# Supplementary Note: Serial substitutions in a minibinder against a PASTA domain-containing protein

The target is a PASTA domain-containing protein from an Actinomycetes bacterium, and the binder is an 86-residue minibinder.

Target sequence: MASYSKITITATALLLILAPTQSATAATVKAGDTCSPVGATFKQGSTNFKCVKKGTGGVWKAEKKAAVETFVMPKVTGMNLQLAQDLLQSKGSYLMDQEDAKGLSRWQINDSAWKVCSQSPSAGKKVPTSTLVVLKSVKLTESCP

Starting binder sequence: SQEDAIELLKLAPMIQKGNVSYLEVKDEIEELMEELAEDPKVSSSNKAELRRLIKALRSASPSERPEVAKDIEKFAMSLAKSYLKQ

Folding the sequences together gives this model.
């Protein structure tokens, strides 16, 4: 038995692929409400919900599909590599490649010992948070090529 | 989806931030890994690793959580990048 309340949602066979047949209430599905079956979807206004597994049952999870999260790529060239990473993460950018700007494939064990020589995307570009950021760096005592 | 892998990457460090943070994120992290393990775009070897990590998270004692958190974080980065090669 599902571990949550008996929200009775009348569903047609078509709704096994979609959110349950309309809430009998005024579309008041909220994240965390119980749902069935797992994998069902339900659109409420501009918000998509997906029924995700929790224990033996399901709960609604809001999927923020309508708003692709973006950020403006900051200028990080010349910055300490650790500080550049922290700045990017503060803007929601987590997907990164860290490269040796001299092409020597040295291990960047301590990011605080490196400085950024080049970046992709360029500073000022508005890009999705899913964008791969590439930072090419050298040690603090080295010149950028 | 790649978005789920990126969310996993964001949440994984919280596993080791103390017991309150662990309790806040444990269920969501497991759910994300379970969804990723069912994603047809994820290779079979990556699905096997997801299932291993789910078991490791479920069985982790508080002293094991930092290692599990780092394992999940590193894997989530690799997984998120793998979607770019498809």
């Amino acid at each position: 038995m599902a571990s949550y309340s008996k929200i009775t949602i009348t569903a047609t066979a078509l709704l096994l692929i979609l959110a349950p047949t309309q809430s009998a209430t005024a579309a008041t599905v909220k994240a965390g409400d119980t749902c069935s079956p797992v994998g069902a979807t339900f659109k409420q206004g501009s918000t998509n919900f997906k029924c995700v597994k929790k224990g033996t049952g399901g709960v609604w999870k809001a999927e923020k599909k309508a708003a692709v999260e973006t950020f403006v790529m900051p200028k990080v060239t010349g910055m300490n590599l650790q500080l550049a990473q922290d700045l990017l993460q503060s803007k929601g950018s987590y997907l990164m490649d860290q490269e040796d700007a001299k092409g020597l494939s040295r291990w960047q064990i301590n990011d605080s010992a490196w400085k950024v020589c080049s970046q992709s995307p360029s500073a000022g570009k508005k890009v999705p948070t899913s964008t791969l950021v590439v930072l090419k760096s050298v040690k603090l005592t080295e010149s950028c090529p | 989806s790649q978005e789920d892998a990126i969310e996993l990457l964001k949440l994984a460090p919280m596993i080791q931030k103390g017991n309150v943070s662990y309790l806040e994120v444990k269920d969501e992290i497991e759910e994300l890994m379970e969804e990723l393990a069912e994603d047809p775009k994820v290779s079979s070897s990556n699905k096997a690793e997801l299932r291993r990590l789910i078991k490791a998270l479920r069985s982790a004692s508080p002293s094991e959580r930092p290692e599990v958190a780092k394992d999940i974080e590193k894997f989530a980065m690799s997984l998120a990048k793998s979607y770019l090669k498809q």

All structures, contacts and effects on binding described here are computed by a structural model; they are likely, but none has been verified by measurement.

## 1. E28->A

The first variant carries E28->A in helix 2 of the binder. In the starting design, the incumbent at this point, E28 makes no steady contact with the target. In the E28->A variant, the predicted interaction with the target is weakened, and the incumbent stays as it is. The model does not place A28 with confidence, so the contacts do not explain the result. One possibility is that removing a negative charge costs some long-range attraction to a target surface rich in lysine.

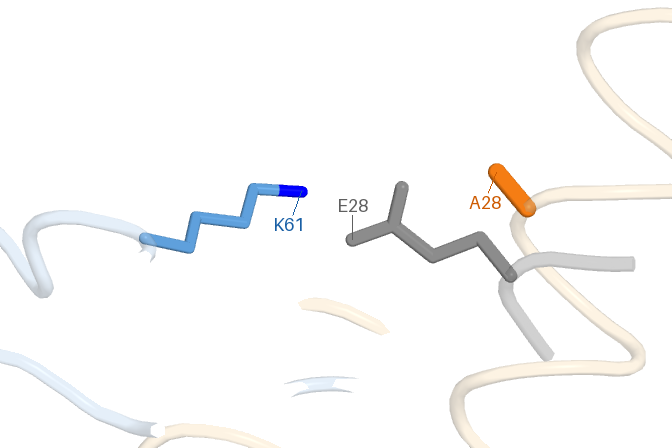
Close-up of E28->A near target residue K61, with the old side chain in gray, the new one in orange and the target in blue. In every panel, a dashed line is a polar contact in that particular model; some don't hold up in repeat predictions, and the text doesn't count them.

## 2. E31->D

The substitution is E31->D, also in helix 2. E31 makes only marginal contact with V52, on a strand of the target. This binder is predicted to bind as strongly as the incumbent, which is retained. D31 has no steady contact with the target. The acid is kept but its side chain is shorter, and since E31 contributes little contact to begin with, there is probably little to lose.

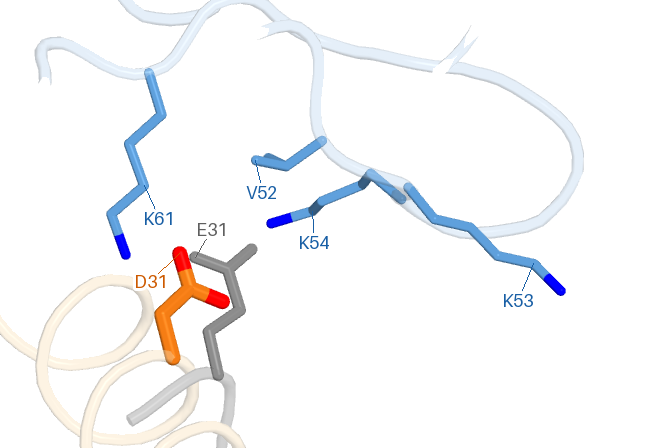
Close-up of E31->D with target residues V52, K53, K54 and K61.

## 3. E31->G

The same position now receives E31->G, which removes the side chain altogether. The residue replaced is again E31, with its slight contact to V52. Predicted affinity is matched to the incumbent, which does not change. G31 grazes K53 of the target, and elsewhere binder residue E35 forms a salt bridge with K50. That new charge pairing may offset the loss of the side chain at position 31.

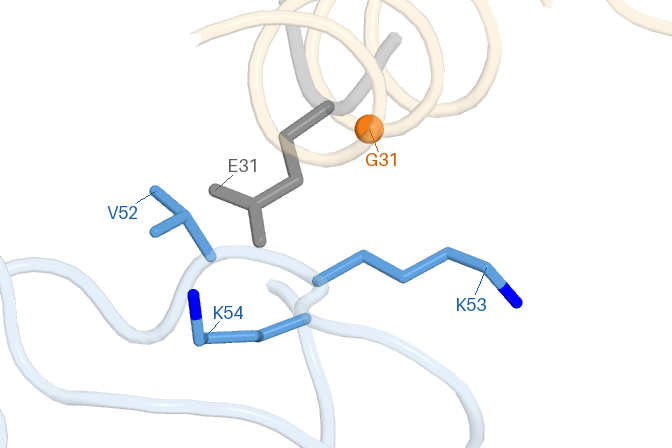
Close-up of E31->G with target residues V52, K53 and K54.

## 4. E31->V

The substitution is E31->V, placing a branched, nonpolar side chain where E31 only brushes V52. The variant's predicted binding to the target outperforms the incumbent, so V31 is carried forward. V31 packs against K61, on a target strand. Elsewhere, E7 of the binder both packs against K64 and forms a salt bridge with it, and E28 packs against A31 of the target. A likely reason is that valine can pack against the hydrocarbon part of the lysine side chain, although the added contacts of E7 and E28 may contribute.

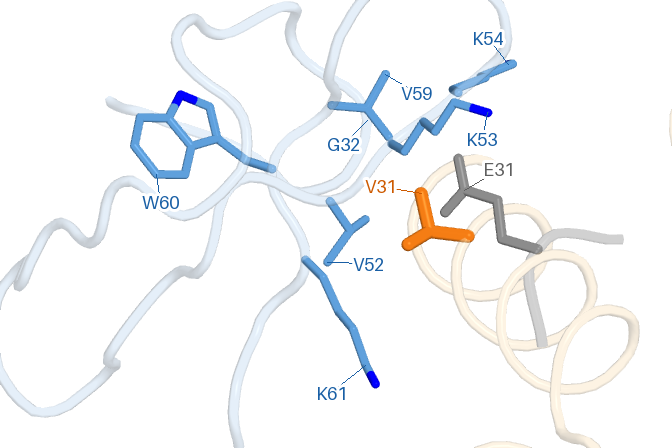
Close-up of E31->V with target residues G32, V52, K53, K54, V59, W60 and K61.

## 5. E34->Q

The next variant combines V31 with E34->Q in helix 2. In the incumbent, E34 packs against K54 of the target and forms a salt bridge with it. With E34->Q, the predicted hold of the binder on the target is unchanged, and E34 is retained. Q34 still packs against K54 but, being uncharged, gives up the salt bridge. I6 gains packing on L95 and K81 gains packing on M96, while E7 no longer packs against K64. The gains may balance the lost charge pairing.

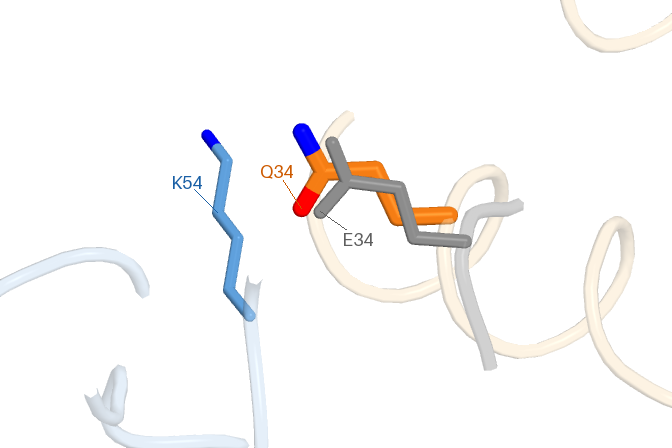
Close-up of E34->Q with target residue K54.

## 6. V31->A

This substitution, V31->A, trims the side chain that packs against K61. In the V31->A variant, the predicted interaction with the target is weakened, and V31 stays. A31 makes only a passing contact with V59 of the target. Three other contacts disappear: E7 packing on K64, the E34 salt bridge with K54, and E35 packing on V52. Alanine is probably too small to replace valine's packing, though the losses elsewhere may matter as well.

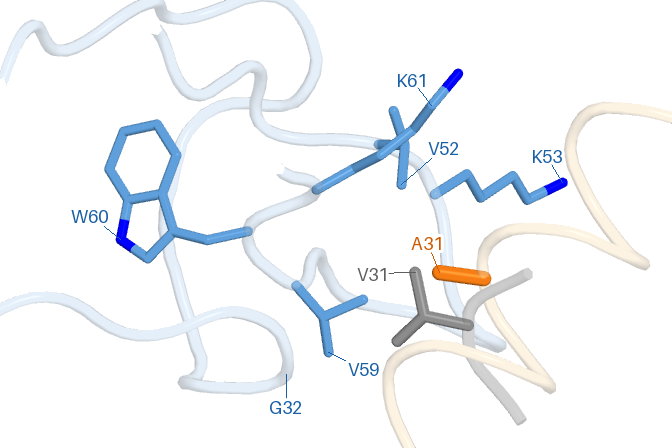
Close-up of V31->A with target residues G32, V52, K53, V59, W60 and K61.

## 7. M77->N

The change moves to helix 4, where M77->N replaces a long nonpolar side chain with a short polar one. M77 packs against L95, on a target strand. This binder is expected to bind as strongly as the incumbent, which keeps M77. The N77 side chain hydrogen-bonds to the backbone of M96. However, K81 loses its own hydrogen bond to that backbone, and E7 loses both its packing and its salt bridge with K64. The new polar contact may make up for what is lost.

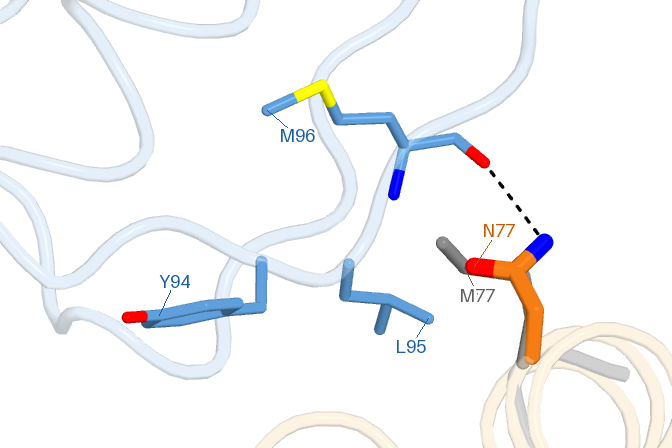
Close-up of M77->N with target residues Y94, L95 and M96.

## 8. K10->W

In helix 1, K10->W exchanges a flexible, positively charged side chain for a large aromatic one. K10 packs against Y94, in a target loop. Predicted affinity is decreased relative to the incumbent, and K10 is kept. W10 still packs against Y94, but L84 no longer packs against L95. Contact with the tyrosine is therefore not sufficient; loss of the positive charge is one plausible reason, and the bulk of tryptophan another.

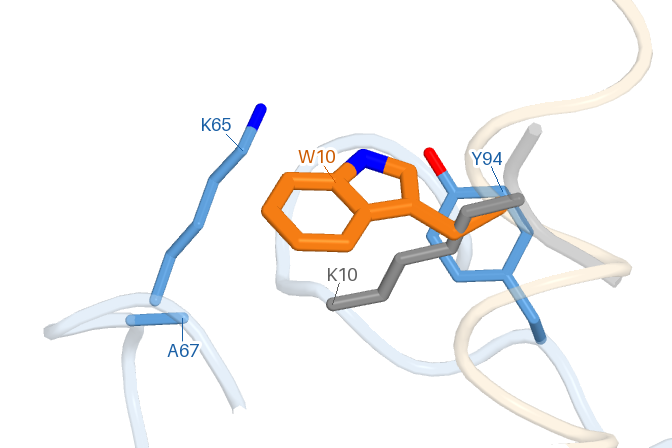
Close-up of K10->W with target residues K65, A67 and Y94.

## 9. L9->I

The neighboring substitution is L9->I, which changes the shape of a nonpolar side chain but not its size. L9 packs against Y94. The variant's predicted binding to the target outperforms the incumbent, and I9 is carried forward alongside V31. I9 packs against the same tyrosine, and no other contact is gained or lost. The contacts do not explain the improvement; a better fit of the branched side chain is possible but not shown.

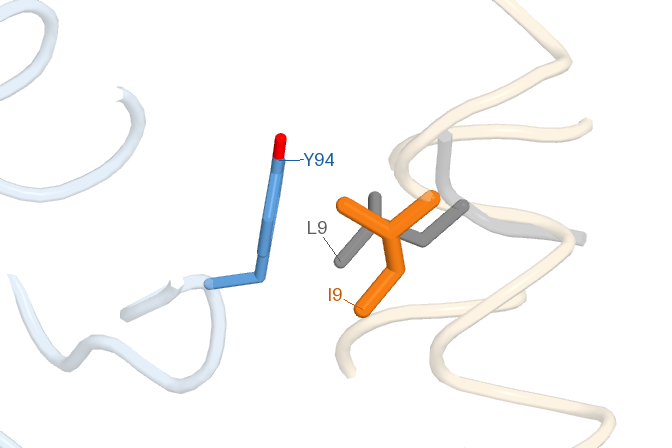
Close-up of L9->I with target residue Y94.

## 10. E35->Y

Back in helix 2, E35->Y replaces an acid with a large aromatic residue. E35 packs against V52 and K61 and forms a salt bridge with K61. With E35->Y, the predicted hold on the target is unchanged, and the incumbent retains E35. Y35 packs against the same two residues without the salt bridge. The larger aromatic surface may compensate for the missing charge.

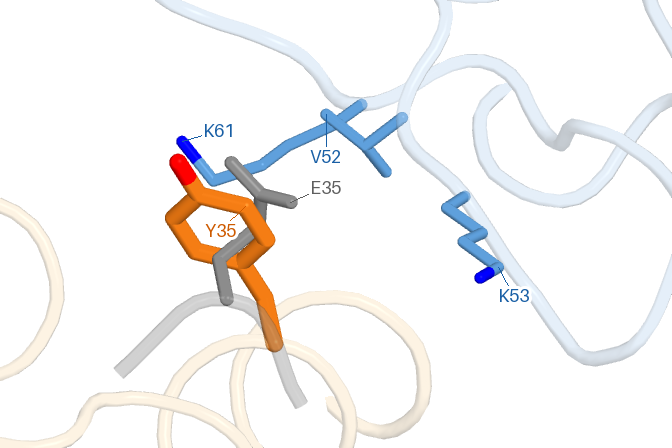
Close-up of E35->Y with target residues V52, K53 and K61.

## 11. K10->R

Position 10 is revisited with K10->R, which preserves the positive charge. K10 packs against Y94. In the K10->R variant, the predicted interaction with the target is strengthened, and R10 joins I9 and V31 in the incumbent. R10 also packs against Y94; I6 gains packing on S130, while K81 loses packing on L132. Arginine's flat, charged end group is well suited to lying against an aromatic ring, which may account for the gain.

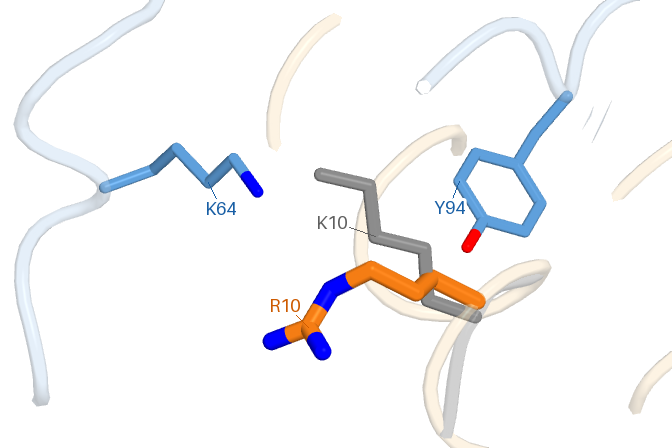
Close-up of K10->R with target residues K64 and Y94.

## 12. L84->A

Near the end of helix 4, L84->A cuts back a nonpolar side chain. L84 packs against L132, in a target loop. This binder is predicted to bind more weakly than the incumbent, and L84 is retained. A84 has no steady contact with the target. The likely reason is lost nonpolar packing, since alanine is too short to replace leucine here.

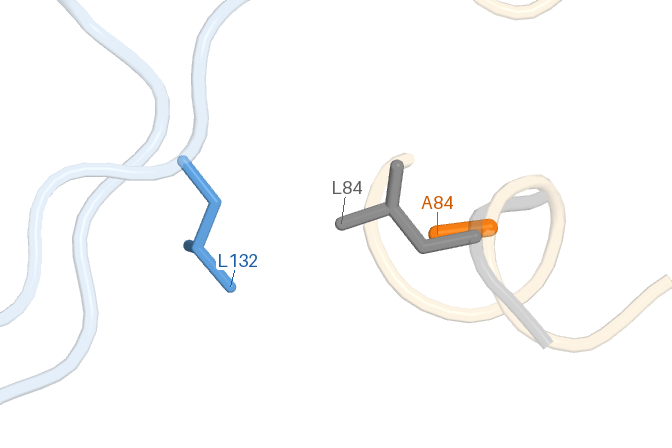
Close-up of L84->A with target residue L132.

## 13. R10->M

The substitution R10->M puts a long but uncharged side chain at position 10. R10 packs against Y94. Predicted affinity is greatly decreased relative to the incumbent, which keeps R10. M10 still packs against Y94, and I6 loses its packing on S130. Because contact with the tyrosine persists, loss of the positive charge is the more likely cause, in line with K10->W, although the size of the drop is not fully explained.

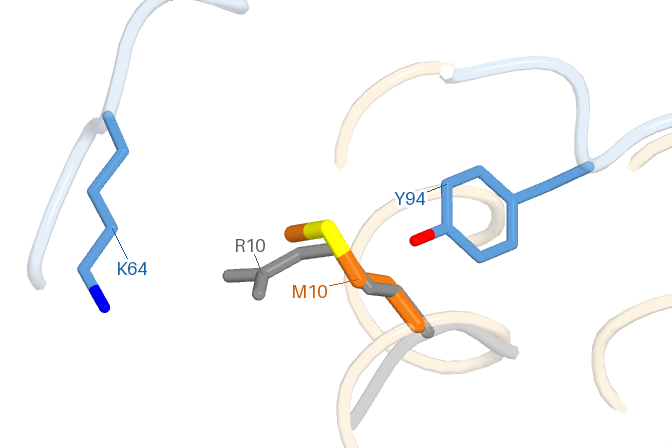
Close-up of R10->M with target residues K64 and Y94.

## 14. E34->Y

Position 34 is tested again, with E34->Y. E34 packs against K54 and forms a salt bridge with it. The variant's predicted binding to the target underperforms the incumbent, and E34 remains. Y34 packs against K54 and hydrogen-bonds to the backbone of G55, but the salt bridge is gone. Lost charge alone is a poor explanation, because Q34 also lacks it and is predicted to hold its ground; the bulk of tyrosine may fit less well.

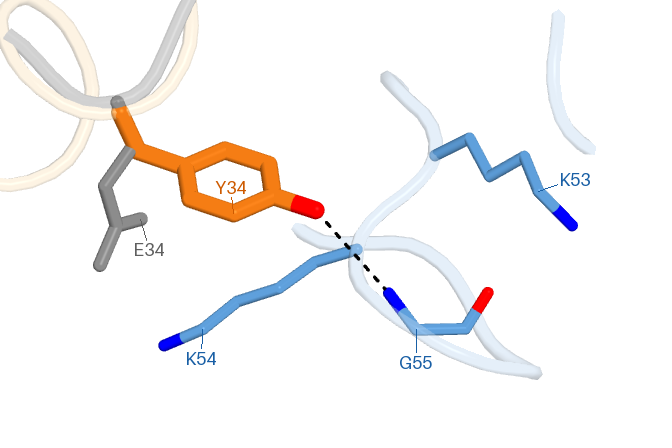
Close-up of E34->Y with target residues K53, K54 and G55.

## 15. Q2->I

At the start of helix 1, Q2->I replaces a polar side chain with a nonpolar one. Q2 touches L95 only lightly. With Q2->I, the predicted hold of the binder is unchanged, and Q2 is kept. I2 makes similarly light contact with L95 and S130, while A80 gains packing on L95. Position 2 probably sits too far out for its polarity to matter much.

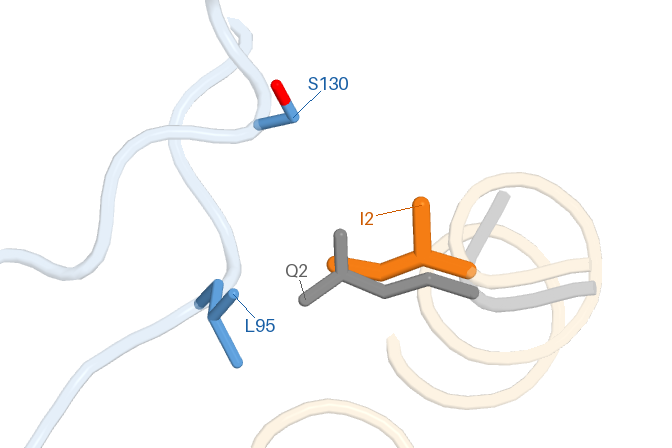
Close-up of Q2->I with target residues L95 and S130.

## 16. P13->V

The substitution P13->V falls within helix 1. P13 makes no steady contact with the target. In the P13->V variant, the predicted interaction with the target is strengthened, and V13 is carried forward. V13 packs against Y94. Elsewhere, K17 forms a salt bridge with D86 and a hydrogen bond to Q89, both on a target helix, and E30 forms a salt bridge with K54. Added nonpolar packing is a likely contributor, but its share cannot be separated from that of the new polar contacts.

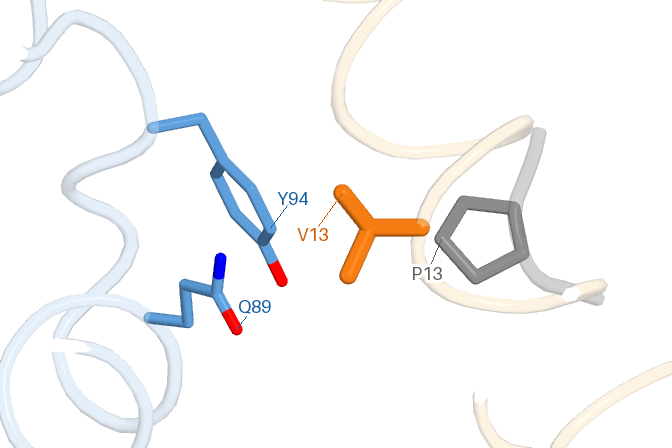
Close-up of P13->V with target residues Q89 and Y94.

## 17. D4->Q

The last variant carries D4->Q in helix 1. D4 forms a salt bridge with K61 of the target. This binder is predicted to bind more weakly than the incumbent, and D4 is retained. Q4 only grazes K61, and E35 loses its packing on V52. The missing charge pairing is the likely reason.

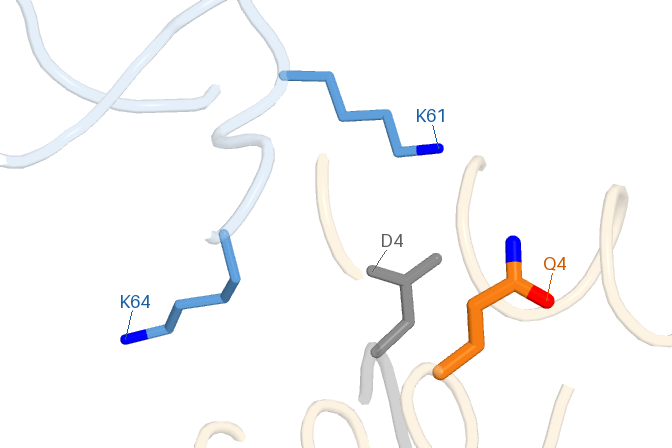
Close-up of D4->Q with target residues K61 and K64.

## Final design and what this target wants

The overall best design is the incumbent after variant 16, carrying L9->I, K10->R, P13->V and E31->V. Its predicted binding is far better than that of the starting design, and its interface is modelled with confidence.

Final binder sequence: SQEDAIELIRLAVMIQKGNVSYLEVKDEIEVLMEELAEDPKVSSSNKAELRRLIKALRSASPSERPEVAKDIEKFAMSLAKSYLKQ

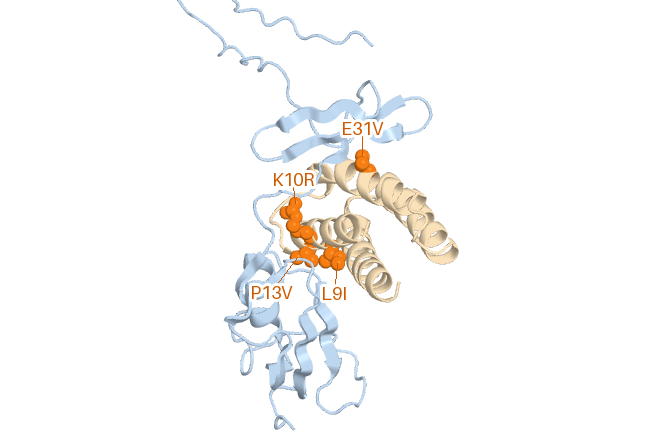
The whole final complex, with the target in pale blue, the binder in pale orange and the side chains that differ from the start shown as orange spheres.

The predictions favor a binder that meets three regions of this target. Around Y94, helix 1 supplies I9, R10 and V13. Position 10 appears to need a positive charge, with arginine preferred to lysine; tryptophan and methionine both keep the tyrosine contact yet are predicted to do worse. Isoleucine at position 9 and valine at position 13 are favored, the former for reasons the contacts do not show.

Along the lysine-bearing strands, acids suit the binder. D4 pairs with K61 and should keep its charge. E34 and E35 pair with K54 and K61, but these charges look less critical: glutamine at 34 and tyrosine at 35 are each predicted to be tolerated, whereas tyrosine at 34 is not. Position 31 is the exception among the acids, favoring valine, while alanine in its place is too small.

At L95, M96 and L132, helix 4 supplies M77, K81 and L84. Leucine at 84 should not be shortened to alanine, whereas asparagine at 77 is tolerated. K81, which pairs with D97, is untested.

Overall, the predictions advise against removing the positive charge at position 10, the negative charge at position 4, or nonpolar bulk at positions 31 and 84. E28 is also best left in place, though the reason remains uncertain.